The target is UPF0235 protein E6H88_04200, from unclassified Chloroflexota, and this sequence may be one domain of it: MTAGTDKGRVSLPIRVIPRARTDAVVGAREGRLVVRVSAPPVGGAANRAAIALVAGALGLRERDVRLERGAGSRDKVLSVPASARGVLERAMK

The starting design is an 86-residue minibinder: SREAEEIERLLERIEREMEEKGMNSSWFLMLKNVAVEEAKKQSRRFRRKVRRLGKEMLKAAKEGDADEAKRIHNKLMALVQAAANQ

The site centers on two helical stretches of the target, Leu53 to Leu58 and Ala82 to Ala91, with Asp23 to Val25 alongside. It offers nonpolar side chains such as Leu58 and Val87, backbone groups available for hydrogen bonds, and the positive charges of Arg90 and Lys93. The binder meets it mainly with helices 2 and 4.

All structures here, and all effects on binding, are computed rather than measured. Each step alters the template, meaning the best design so far, and only an improvement replaces it.

The first step is Q81N, on binder helix 4, where Gln81 hydrogen-bonds to the backbone of target Leu58 and rests against Val87. The predicted consequence is weakened binding. Asn81 still touches Val87, but its hydrogen bonds go to the backbone of Ser83 and Val87, and binder Ala84 loses its Val87 contact. One carbon shorter, the amide probably cannot reach Leu58. The template keeps Gln81.

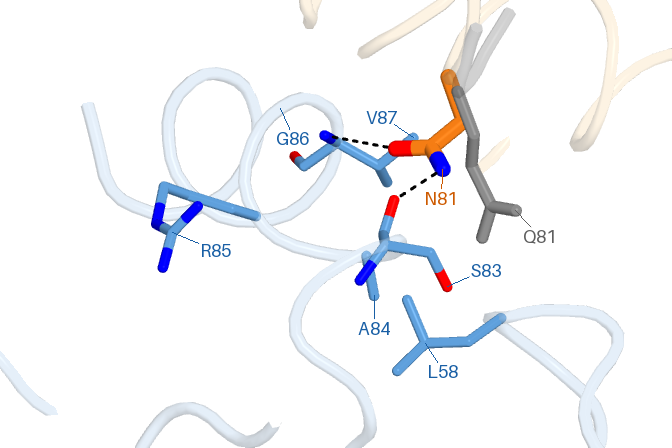
Q81N, with the old side chain in gray, the new one in orange, and target residues including Leu58, Ser83 and Val87 in blue. These views use one predicted model apiece and draw its polar contacts as dashes; some don't hold up in repeat predictions, and the text doesn't count them.

A84I enlarges the binder's Ala84, which lies against target Gly86 and Val87. Predicted affinity stays about the same, so alanine remains. Isoleucine keeps both contacts and reaches Arg90, while binder Asn85 loses its hydrogen bond to the Gly86 backbone. The gain and the loss may simply cancel.

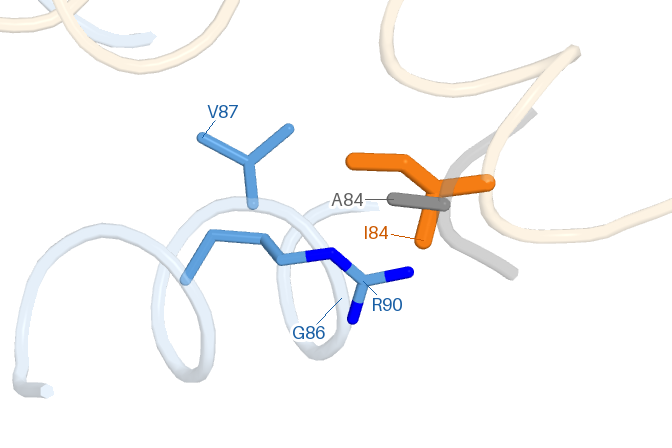
A84I beside target Gly86, Val87 and Arg90.

On binder helix 2, E38Q removes the charge from Glu38, which forms a salt bridge with target Arg90. In this variant, modelled recognition of the target is far poorer than in the template. No reliable bound arrangement emerges. Glutamine is nearly the same size as glutamate, which suggests that the negative charge is what matters here.

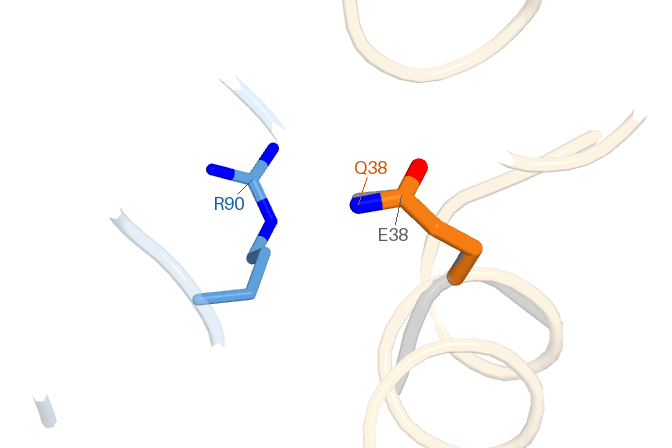
E38Q near target Arg90, with the variant overlaid on the template's pose.

V80W puts the largest aromatic side chain on helix 4, where Val80 only grazes target Val87. With tryptophan in place, binding is predicted to be much weaker, and the binder's position on the target becomes uncertain. The ring probably needs more room than this spot offers: a light contact need not mean an empty pocket.

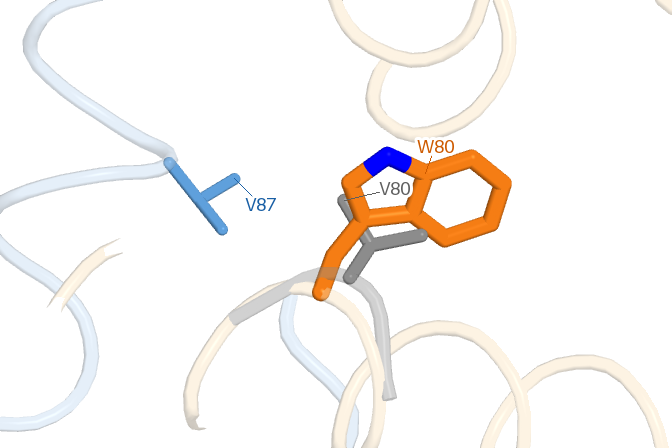
V80W next to target Val87.

The next step pairs K41N with N85S. Binder Lys41, on helix 2, sits near the like charges of target Arg90 and Lys93, while Asn85, on helix 4, hydrogen-bonds to the backbone of target Ser83 and Gly86. The computed consequence is greatly weakened binding. Neither new residue holds a consistent contact with the target. Losing the hydrogen bonds may outweigh any relief from repulsion, though the two changes cannot be judged separately.

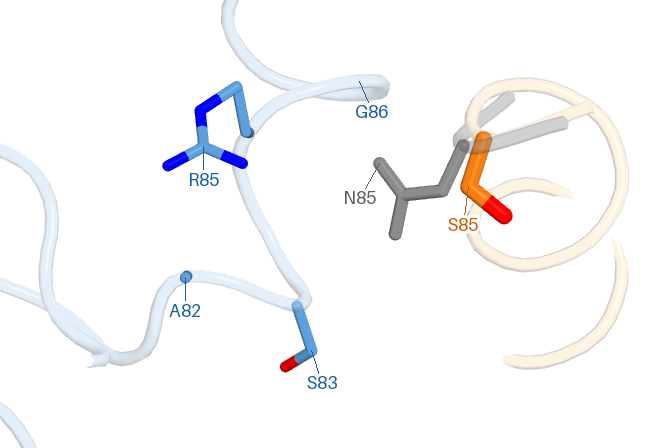
N85S with target Ala82, Ser83, Arg85 and Gly86.

S26N and N85L also come together. Binder Ser26 lies in a loop against target Asp23, and Asn85 has its bonds to Ser83 and Gly86. Predicted affinity falls sharply, leaving no dependable picture of the complex. Leucine's side chain cannot make hydrogen bonds, so a need for Asn85 would fit both this step and the previous one, but each includes a second change that could be responsible.

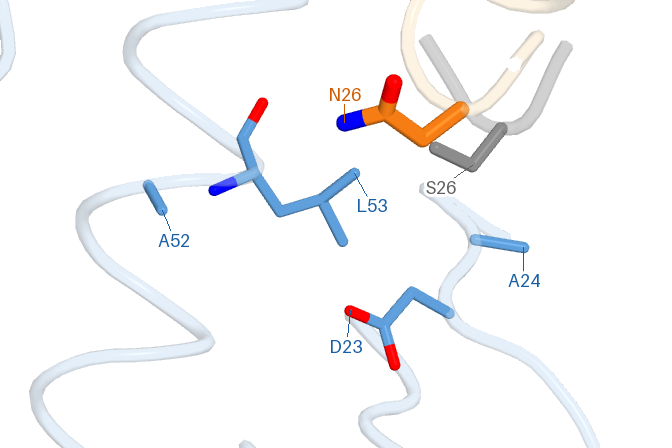
S26N overlaid on the template's pose, near target Asp23, Ala24, Ala52 and Leu53.

M77R brings a charge to the middle of helix 4, where Met77 nestles against target Leu58 and Val87. Recognition of the target is expected to be far poorer than in the template. The variant cannot be placed with confidence, likely because arginine must shed water to sit between nonpolar side chains that offer its charge nothing in return.

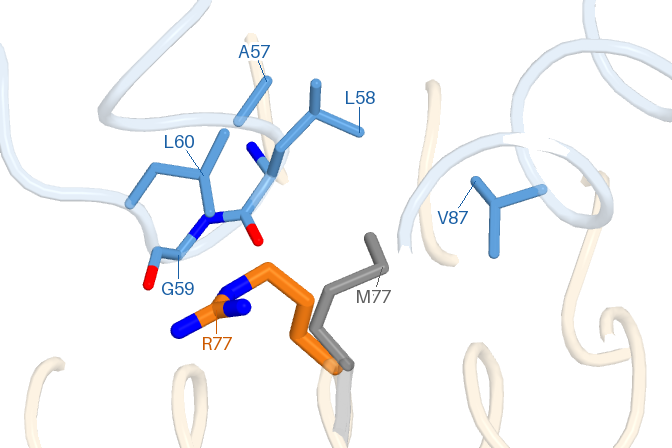
M77R overlaid on the template's pose, among target residues including Leu58 and Val87.

A turn away, N74M replaces a binder asparagine that just brushes target Gly56 and Gly59. With methionine in place, computed binding is much weaker. Met74 does settle against Gly59, but binder Lys70 and His73 lose their hydrogen bonds to the backbone of target Gly56 and Ala57, respectively. The longer side chain may nudge this part of the helix out of position.

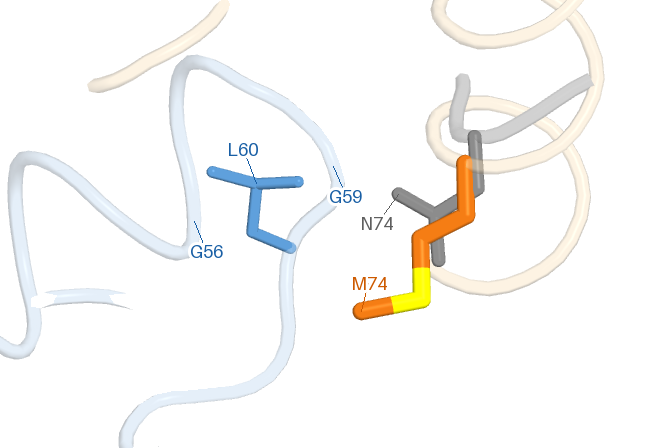
N74M beside target Gly56, Gly59 and Leu60.

E37Q neutralizes Glu37, a helix 2 residue with no consistent target contact. The predicted consequence is strengthened binding, and this variant becomes the template. Gln37 lies against target Arg90 and hydrogen-bonds to its backbone. Unlike glutamate, glutamine can donate a hydrogen bond to a backbone carbonyl, which plausibly explains the gain. The same swap thus has opposite effects at neighboring positions 37 and 38.

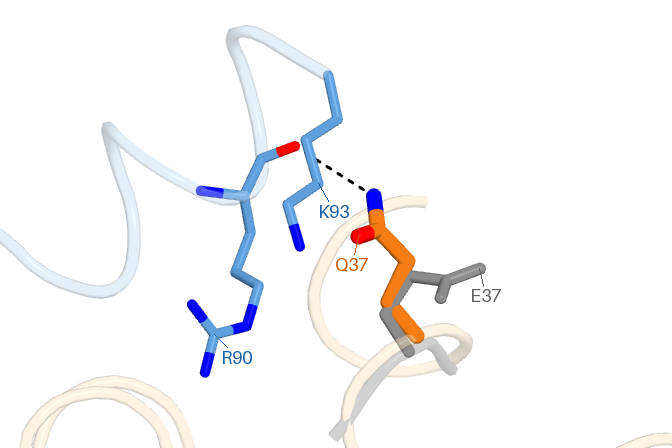
E37Q with target Arg90 and Lys93.

V34L adds a carbon to Val34, which sits on helix 2 against target Val87, Arg90 and Ala91. Predicted affinity drops steeply, and no trustworthy bound structure results. Both residues are hydrophobic, so the likely problem is shape, with leucine reaching too far for a space that suits valine.

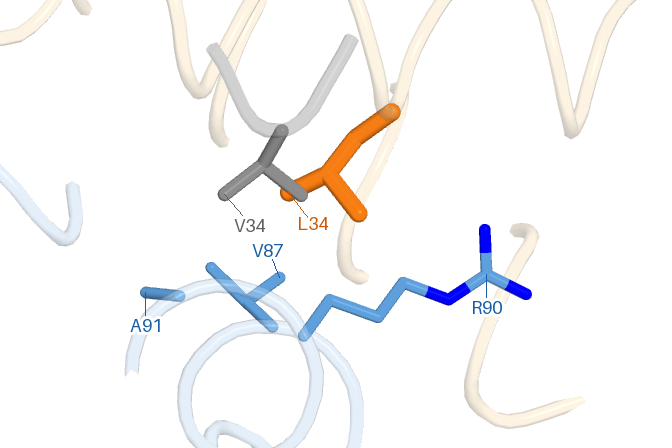
V34L facing target Val87, Arg90 and Ala91.

A84L returns to the binder alanine that touches target Gly86 and Val87. Modelled recognition is poorer than in the template. Like isoleucine, leucine adds a contact with Arg90 and costs binder Asn85 its bond to Gly86. This time, binder Val34 also loses touch with Val87. Extra bulk here seems to buy its new contact by disturbing existing ones.

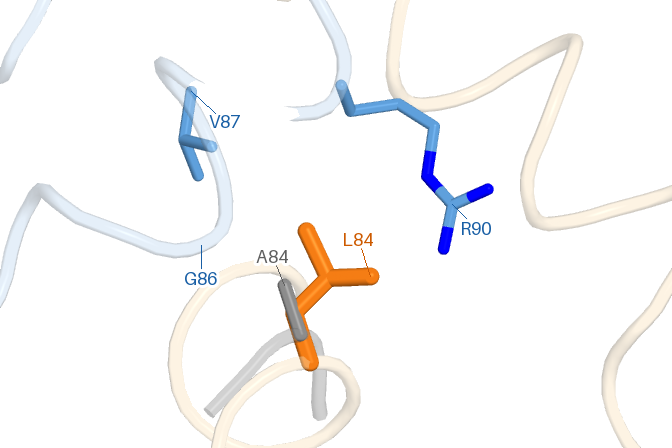
A84L beside target Gly86, Val87 and Arg90.

Q37Y and N74E alter both contacting helices. Binder Gln37 leans on target Arg90 and bonds to its backbone, while Asn74 skims target Gly56 and Gly59. With the pair in place, binding is predicted to be far weaker. Tyr37 still touches Arg90 but lacks the hydrogen bond, and Glu74 only grazes Gly59. Binder Lys70 loses its bond to Gly56, although His73 gains packing against target Ala57 and Lys41 is no longer close to target Lys93. The lost hydrogen bonds are a plausible cause, but neither change can be singled out.

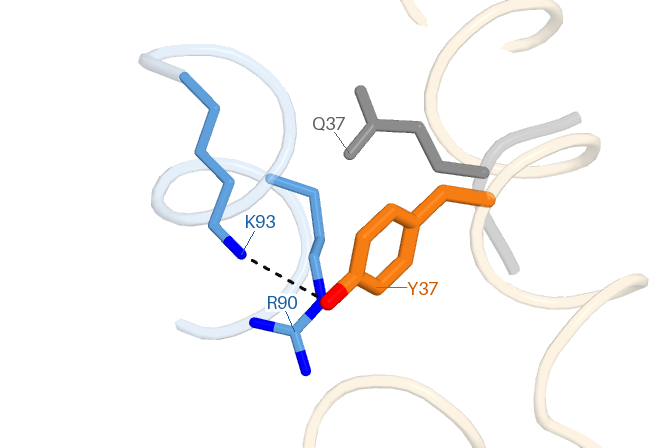
Q37Y with target Arg90 and Lys93.

H73S shortens His73 on helix 4, which in the current template hydrogen-bonds to the backbone of both Gly56 and Ala57 on the target. The computed consequence is a large loss of binding. Ser73 makes no lasting target contact, and binder Met30 trades target Leu33 for Ala91. Serine can form hydrogen bonds, but it is probably too short to span this gap.

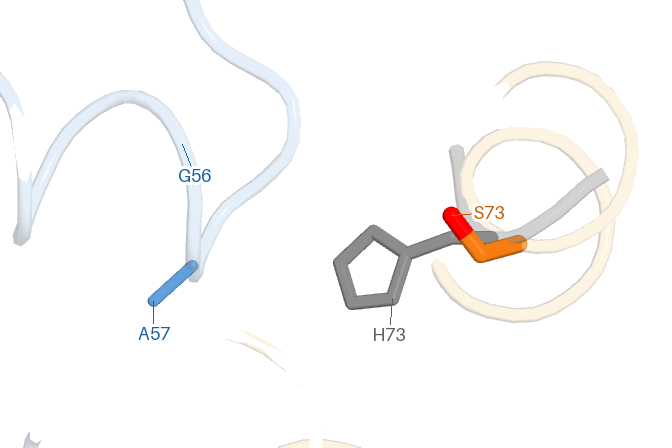
H73S near target Gly56 and Ala57.

The next step combines M30L and A84N. Binder Met30, on helix 2, touches target Val25, Leu33, Ala57 and Leu58, and binder Ala84 meets Gly86 and Val87. Predicted affinity goes down a long way, and the binder has no well-defined position. Branching at position 30 might fit badly, or a polar amide at 84 might be costly against a nonpolar surface. This step alone cannot tell which.

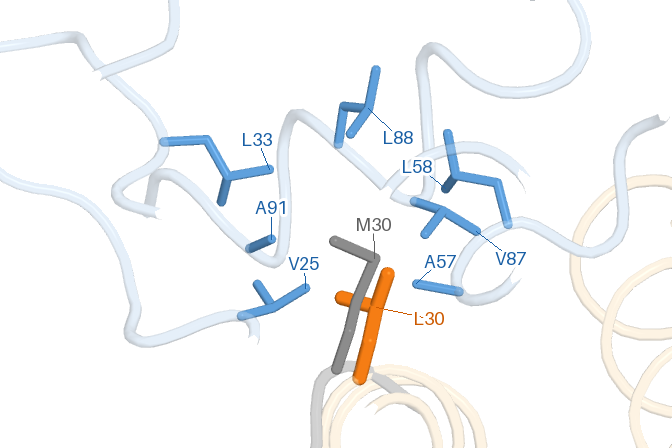
M30L, from the pair with A84N, among target residues including Val25, Leu33, Ala57 and Leu58.

M30L is then made alone, replacing the same methionine and its contacts with Val25, Leu33, Ala57 and Leu58. Predicted recognition improves, so Leu30 joins Gln37 in the template. Leucine keeps only Ala57 and Leu58 as partners, so the contacts do not explain the gain; its lower flexibility may help. The comparison points to A84N, alone or in combination with Leu30, as the trouble in the previous step.

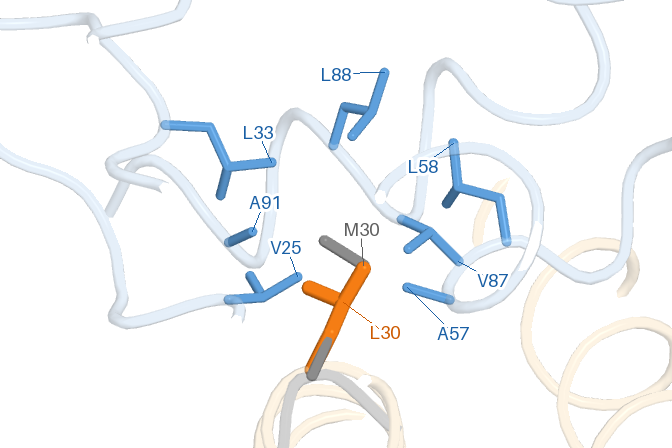
M30L alone, among target residues including Val25, Leu33, Ala57 and Leu58.

S26Y and Q81M change the loop and helix 4. Binder Ser26 touches target Asp23 and shares a backbone-to-backbone hydrogen bond with Val25, while Gln81 bonds to the backbone of target Leu58 and touches Val87. With both changes in place, binding is predicted to be stronger, and both are kept. Tyr26 preserves serine's contacts and extends to target Leu53 and Gly56. Met81 gives up the hydrogen bond and lies against the target's Leu58, Ala84 and Val87. Binder Leu29 loses a contact with target Val26. Broader nonpolar packing probably accounts for the gain, though each change's share is unknown.

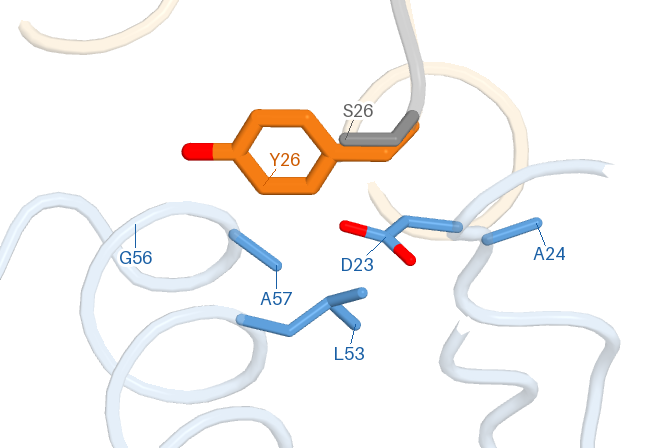
S26Y with target Asp23, Ala24, Leu53, Gly56 and Ala57.

The best design overall carries S26Y, M30L, E37Q and Q81M. Its interface is modelled with confidence, and it is predicted to bind far better than the starting design.

Its sequence is: SREAEEIERLLERIEREMEEKGMNSYWFLLLKNVAVQEAKKQSRRFRRKVRRLGKEMLKAAKEGDADEAKRIHNKLMALVMAAANQ

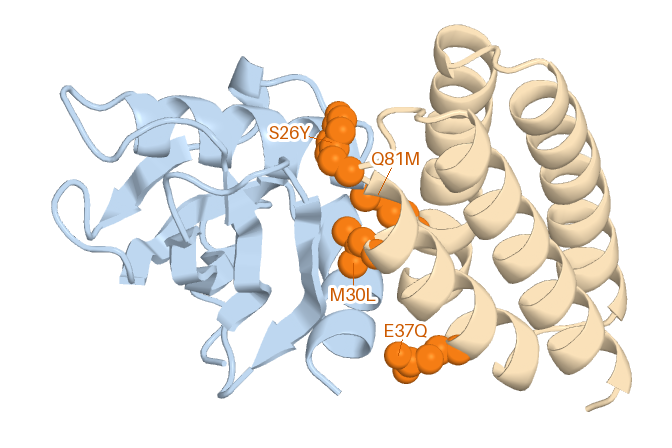
The final complex, with the target in pale blue, the binder in pale orange, and the side chains that differ from the start as orange spheres.

Against this target, the predictions favor a closely fitted nonpolar center over Ala57, Leu58 and Val87. The binder supplies it with Trp27, leucine at 30, a compact valine at 34 and methionine at 77. Tyrosine at 26 and methionine at 81, favored as a pair, widen that surface. At binder position 84, nothing tried beats a small alanine.

Around the center, they favor polar side chains long enough to reach the target's backbone: Gln37 to Arg90, Lys70 and His73 to the Gly56 and Ala57 region, and probably Asn85 to Ser83 and Gly86. Binder position 38 should keep its negative charge opposite target Arg90. The changes to avoid are a positive charge at 77, extra bulk at 34 or 80, shortened side chains at 73 or 81, and longer ones at 74, where both variants tried lose Lys70's hydrogen bond to the target.